# Mutational analysis of a minibinder against a methyltransferase small domain-containing protein

The target is a methyltransferase small domain-containing protein from Hyphomicrobiales.

Target sequence: MTVQVPQPVMEVLDRAIIDGSALQLTGQLDRKLYVETNKVLEAAGGKWNRKAKAHIFDGEALDAIEPILLTGEYARTKQDFGQFDSPEEVVGLVIQLARIEPGMSVLEPSAGIGNIAIAAERAGGKVVAVEIDTKRFSVLNADPKLEAIHANFLEWSDHARFDRVVMNPPFARQADVHHVNHAHRFLKSGGLLVAIMSASVMFRDNGLTREFRAFVERQGGTIERLPDHSFKASGTAVHTCIVAIPALTPTAHAI

Starting binder sequence: MRLPNFEDYPEARRIYEKALEILRRIRRLIREGGDPEEIRRLIRLARKYRKAFKRELRRIAAAQ

A model of the two together, with the target as the first chain:
Amino acid sequence: MTVQVPQPVMEVLDRAIIDGSALQLTGQLDRKLYVETNKVLEAAGGKWNRKAKAHIFDGEALDAIEPILLTGEYARTKQDFGQFDSPEEVVGLVIQLARIEPGMSVLEPSAGIGNIAIAAERAGGKVVAVEIDTKRFSVLNADPKLEAIHANFLEWSDHARFDRVVMNPPFARQADVHHVNHAHRFLKSGGLLVAIMSASVMFRDNGLTREFRAFVERQGGTIERLPDHSFKASGTAVHTCIVAIPALTPTAHAI
Amino acid sequence: MRLPNFEDYPEARRIYEKALEILRRIRRLIREGGDPEEIRRLIRLARKYRKAFKRELRRIAAAQ
């Protein structure tokens, strides 16, 4: 679930000094406003450092706080950023774009309870589904038609290659970009990856995101903004896009 | 470094208010599904004002 940042807190964040890994608050803050602002900063991964008189992040502070600055929203729980079950209409769109044919091998990284994996199997795919969360994996593993793997996908490797990759990865801290980059490596030549991603991939201006957009373009892929829809676990609109990325084929001029 | 309350300093306030106007426009465009190129341009502009705001606050602090 994403929630609106209170306007007074947004004003504090809007005037913060961000320098490397550090975010320094400015202006007049009463105790209550400071406490509420600190909750948002901690949710983004910031930790107060007494010597620096700033909140310190594991990497660039701007990268950590920018999603909040650009939207005025933040996630209160891990479920708010791509750990939701995929809504039925989203699953349909992914499967339509994936063009799965009977007998194709299909990978679903971060499968959750398997809504996309099940739909891919119904389309005739031979599905391998990867899930890190024990509860979601248990649901997934109960389906005898799927090959379920309990693993952290970003640390998972296999010699197998797939005709299709279909996915709705977690979004927090650009995990969607990292998952898609990793997953594309498992495609056969001529294969296709279809992913739901944060719409932020279309407009963030950092190195990782610029490289991702360039990569999609080089592969002849597409990025299309989806209408804002509430995911099942959230009452707030999630800004998403759908990304299709081929594995380069010898017939590139057929685009 | 101890930073002053910028609200009493006209130039710092002006820079902040311009940055805020740009950020509000970015937020509206993102919500409405606006042109990604325009959004990226505005993000770069907002960063320019954020840098100017930081420079102005440091100048104020050094003068105290």

All structures and binding effects described here are predicted by computation, and none has been measured in the laboratory.

## The helices facing target Leu70 and Phe203

The first design combines I30E in the binder's first helix with P36Y and R44K in its second. Scoring suggests far poorer binding than for the starting sequence, which remains the baseline. Originally, binder Ile30 rests against target Leu70, Phe203 and His239, Pro36 against target Met202, and Arg44 against target Asp205. The mutant cannot be placed reliably on the target. A carboxylate would plausibly be unwelcome in the largely nonpolar surroundings of Ile30, but the three effects cannot be separated.

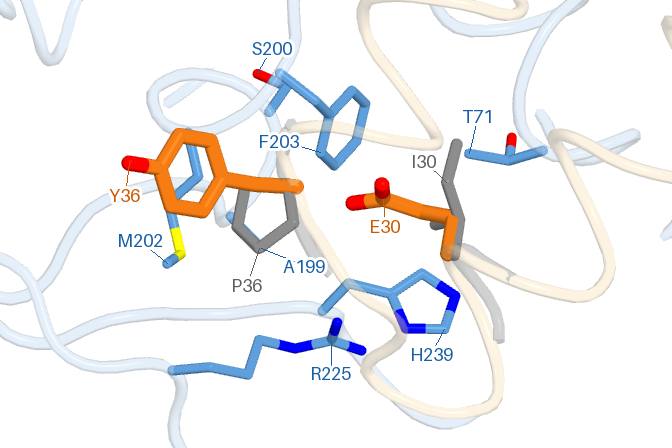
I30E and P36Y laid onto the baseline pose, with old side chains in gray, new ones in orange, and target residues, including Met202, Phe203 and His239, in blue. Only one of the repeated predictions is pictured each time, with dashes for its possible hydrogen bonds; some don't hold up in repeat predictions, and the text doesn't count them.

The I30Y form of the binder is predicted to grip the target far less tightly, and is set aside. No dependable binding mode emerges to replace the isoleucine's packing and its backbone hydrogen bond to target Arg225. In this sequence, the larger, more rigid ring may be difficult to accommodate.

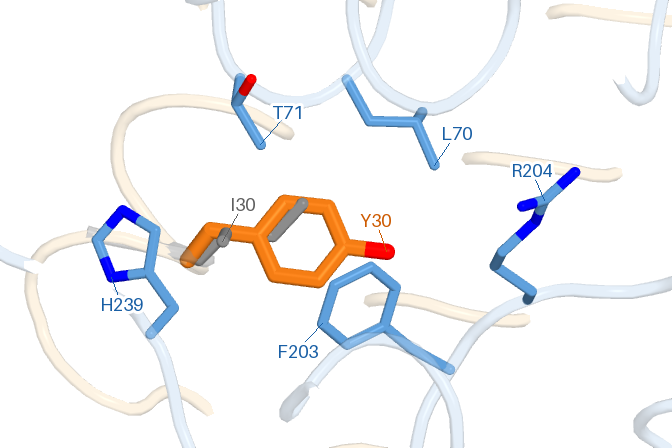
I30Y superimposed on the baseline pose beside target Leu70, Phe203 and His239.

Taken together, R27W, R40E and R47M are expected to leave the binder far less tightly bound than the baseline, which stands. Arg27, in the first helix, forms a salt bridge with target Asp14. In the second, Arg40 hydrogen-bonds to the backbone of target Met202, and Arg47 pairs with target Glu66 and Asp205. The mutant has no credible pose, perhaps because tryptophan and methionine cannot replace these ion pairs, although no single mutation can be blamed.

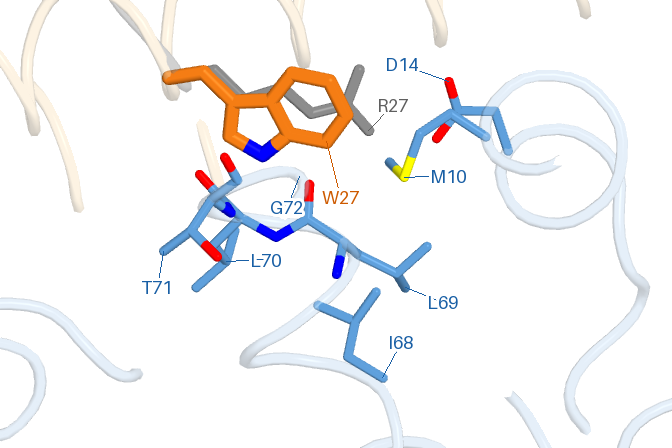
R27W laid onto the baseline pose near target Asp14, Leu69 and Leu70.

## Around target Asp14, Arg15 and Asp19

The K54R substitution, in the second helix, is predicted to be roughly neutral for affinity and is not retained. Both side chains lie against target Ile17 and form a salt bridge with target Asp19. Arginine adds some packing against that aspartate, but lysine apparently already supplies what matters, a positive charge on a long side chain.

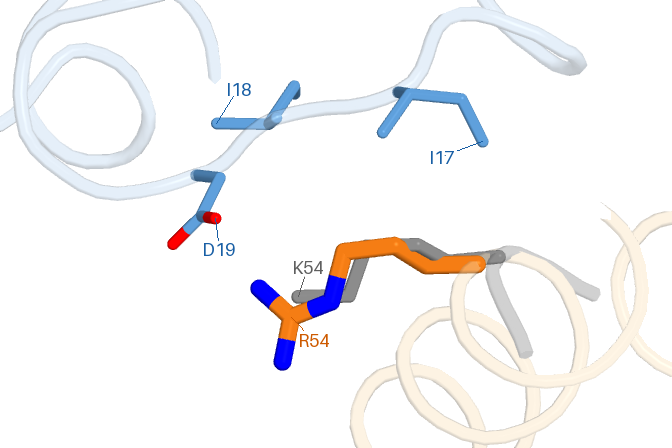
K54R with target Ile17, Ile18 and Asp19.

Under L20E, in the first helix, computed affinity falls sharply, so the baseline is unchanged. Binder Leu20 lies against target Asp14, and a glutamate here would bring two negative charges together. Repulsion is a reasonable inference, though the mutant complex is too uncertain to show it.

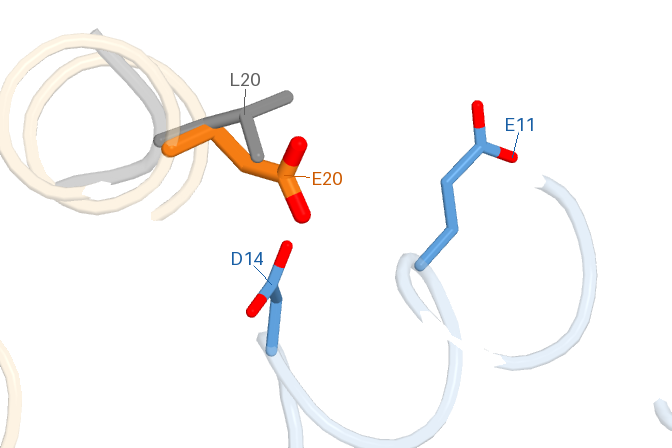
L20E superimposed on the baseline pose near target Glu11 and Asp14.

The next design joins F6R, in the N-terminal loop, with Y16Q and I30Y in the first helix. Scoring suggests better binding, and all three enter the baseline. Binder Phe6 loses its packing against target Arg15, leaving Arg6 near a like charge. Where Tyr16 lay against target Asp14 and Arg15, Gln16 hydrogen-bonds to the latter's backbone, and binder Glu17 gains a salt bridge to the same arginine. Tyr30 exchanges target Leu70 for Thr71 while keeping the contacts with Phe203, His239 and Arg225. Since I30Y alone is strongly unfavorable, its effect appears to depend on the accompanying mutations, and none of the three can be credited individually.

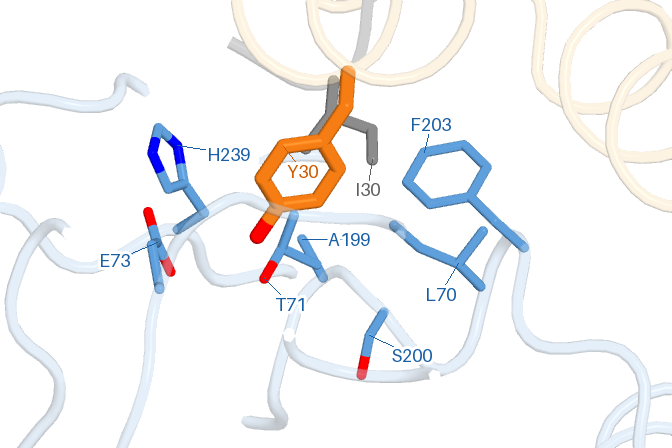
I30Y among target Leu70, Thr71, Phe203 and His239.

## The first helix and its flanking contacts

The Y30R form is modelled as gripping the target much less tightly, so Tyr30 stays. Its ring sits against target Thr71, Phe203 and His239, whereas the arginine variant finds no reliable placement. A flexible, charged side chain probably suits this partly aromatic patch poorly.

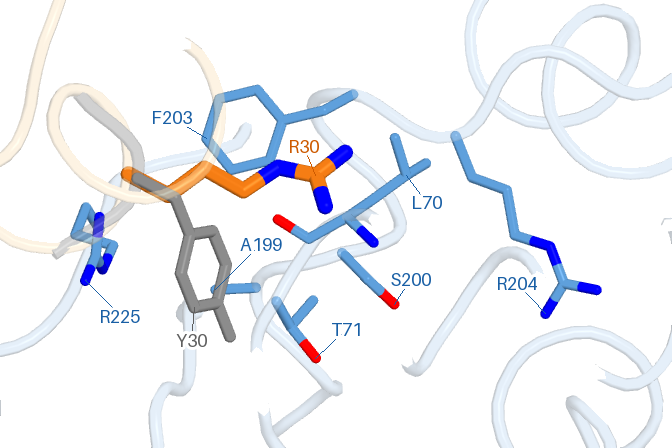
Y30R laid onto the baseline pose near target Thr71, Phe203 and Arg225.

Taken alone, L20Y is expected to bind far less tightly than the baseline and is discarded. Binder Leu20 now touches both Asp14 and Arg15 of the target. The tyrosine variant yields no trustworthy complex, possibly because there is too little room for a ring.

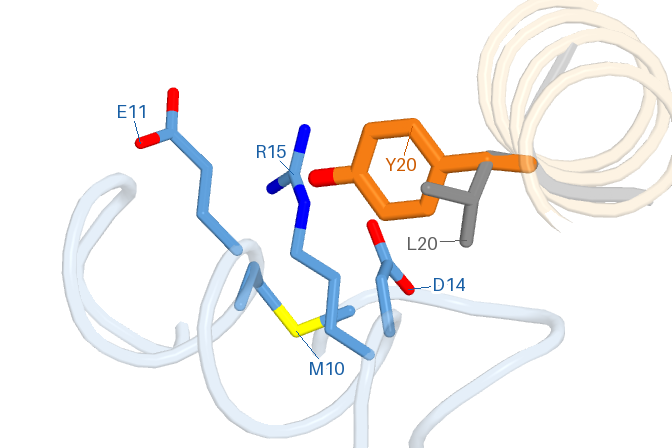
L20Y overlaid on the baseline pose beside target Asp14 and Arg15.

The combined substitutions R2F and L3R, in the loop, and R50D, in the second helix, greatly reduce predicted affinity and are not kept. In the baseline, Arg2 only grazes the target, Leu3 lies against target Ile17 and Asp19, and Arg50 meets target Leu62. Loss of the leucine's nonpolar packing or the charge reversal at position 50 could contribute, but the mutant's placement is uncertain and the cause unresolved.

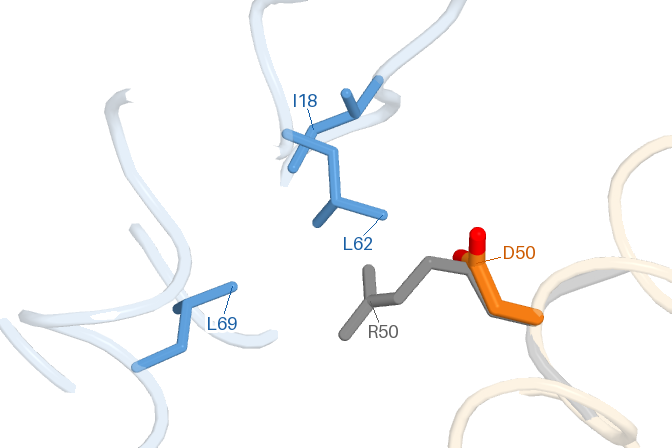
R50D laid onto the baseline pose near target Ile18, Leu62 and Leu69.

Under L20F, Y30R and I43F, predicted affinity drops steeply, and the baseline again stands. Binder Ile43, in the second helix, normally fits against target Leu70 and Phe203, and the mutant has no well-defined pose. Y30R is already damaging by itself, so this design says little about either phenylalanine.

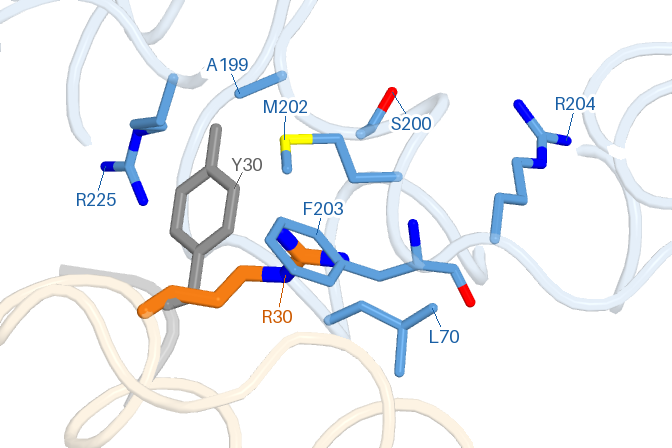
Y30R overlaid on the baseline pose beside target Leu70, Met202 and Phe203.

## Binder side chains beside target Asp14 and Arg15

Scoring L20K suggests essentially unchanged binding, and leucine is retained. Lysine preserves the packing against target Asp14 and Arg15, presumably through its methylene groups, without forming a salt bridge. Elsewhere, binder Gln16 gains packing against target Arg15, and Tyr30 against target Glu73. Target Arg15 loses its salt bridge with binder Glu17 but also its proximity to binder Arg6 and Arg24, changes that may offset one another.

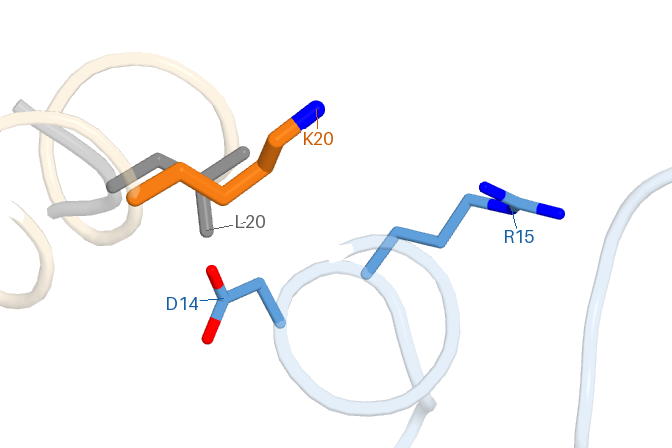
L20K with target Asp14 and Arg15.

The R6V form is predicted to grip the target more tightly and becomes the baseline. Binder Arg6 sits near target Arg15, whereas valine makes no persistent target contact, so the gain plausibly reflects relief of charge repulsion. It comes despite the loss of a salt bridge between binder Arg58 and target Asp19. Binder Leu3 also trades its contact with that aspartate for one with target Gln24.

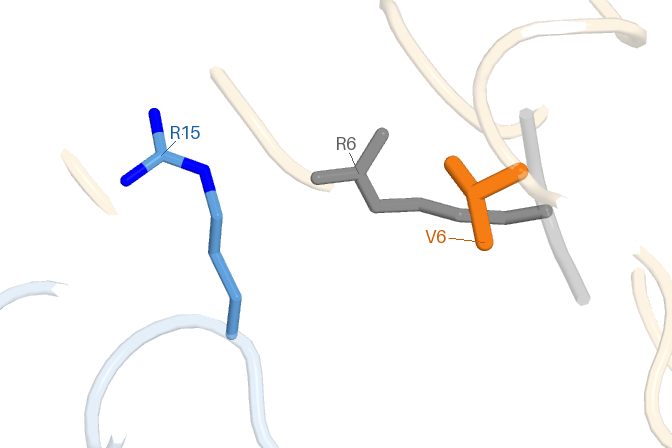
R6V with target Arg15.

On its own, Q16K is expected to bind far less tightly than this baseline and is rejected. Both glutamine and lysine lie against target Arg15, but the binder's pose shifts with the mutation. Placing a positive charge directly against that arginine is a likely cause.

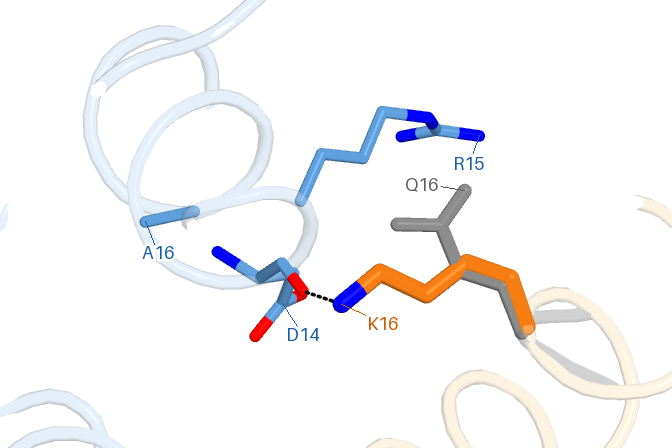
Q16K with target Asp14, Arg15 and Ala16.

The L20V substitution enhances computed affinity and is carried forward. Valine keeps the contacts with target Asp14 and Arg15, while binder Arg24 gains a salt bridge to target Glu11. The shorter side chain may let the helix settle more favorably. This would fit a confined site that tolerates leucine and flexible lysine but disfavors a tyrosine ring or a negative charge.

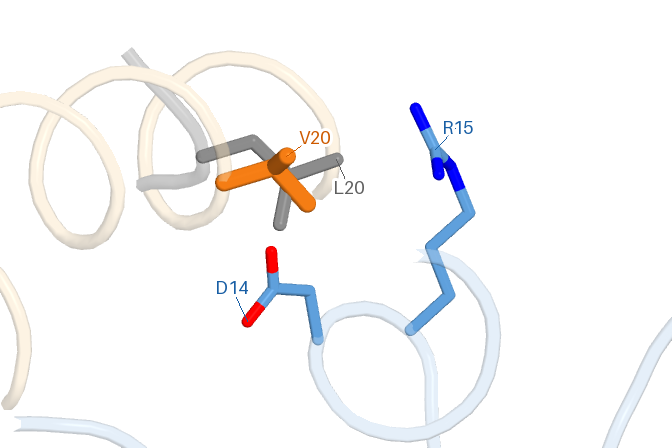
L20V with target Asp14 and Arg15.

Under R27W, modelled affinity declines severely, and Arg27 is kept. Besides its salt bridge with target Asp14, this arginine hydrogen-bonds to the backbone of target Leu69 and lies against Met10, Leu69, Leu70 and Thr71 of the target. The tryptophan variant cannot be positioned with confidence, probably because a bulky neutral ring cannot reproduce that combination of charge and reach.

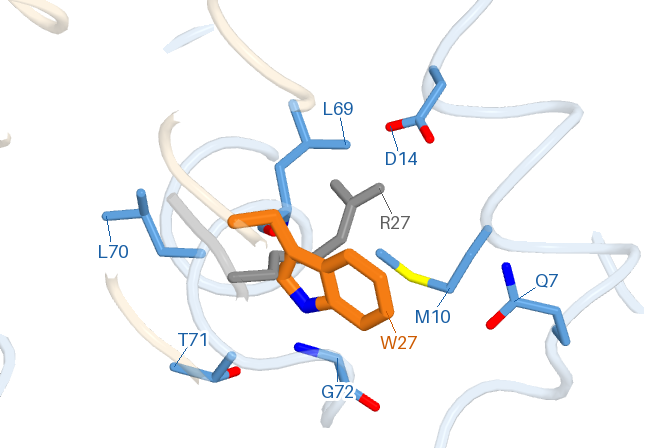
R27W laid onto the baseline pose among target Met10, Asp14, Leu69 and Leu70.

## The interface as a whole

The best design carries F6V, Y16Q, L20V and I30Y relative to the starting sequence. It is predicted to bind far better than that sequence, with a confidently modelled interface.

Final binder sequence: MRLPNVEDYPEARRIQEKAVEILRRIRRLYREGGDPEEIRRLIRLARKYRKAFKRELRRIAAAQ

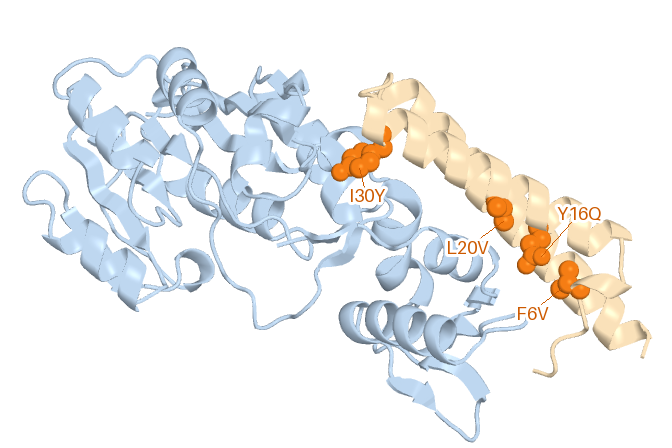
The final complex, with the target in pale blue, the binder in pale orange and the side chains that differ from the start as orange spheres.

The predictions favor a binder that covers the target's nonpolar patch at Leu70, Met202 and Phe203 with hydrophobic or aromatic side chains, here Ile26, Tyr30, Pro36, Ile39 and Ile43. Tyrosine at position 30 is favored only alongside mutations at positions 6 and 16. The models also pair basic binder residues with target carboxylates: Arg24 with Glu11, Arg27 with Asp14, Arg47 with Glu66 and Asp205, and lysine or arginine at position 54 with Asp19. Of these, Arg27 has the clearest support from a single mutation.

Near target Asp14 and Arg15, the predictions favor uncharged binder residues at positions 6, 16 and 20, namely valine, glutamine and valine, with binder Glu17 supplying a countercharge to the arginine. They disfavor positive charge at binder positions 6, 16 and 30, glutamate or tyrosine at position 20, and tryptophan in place of Arg27.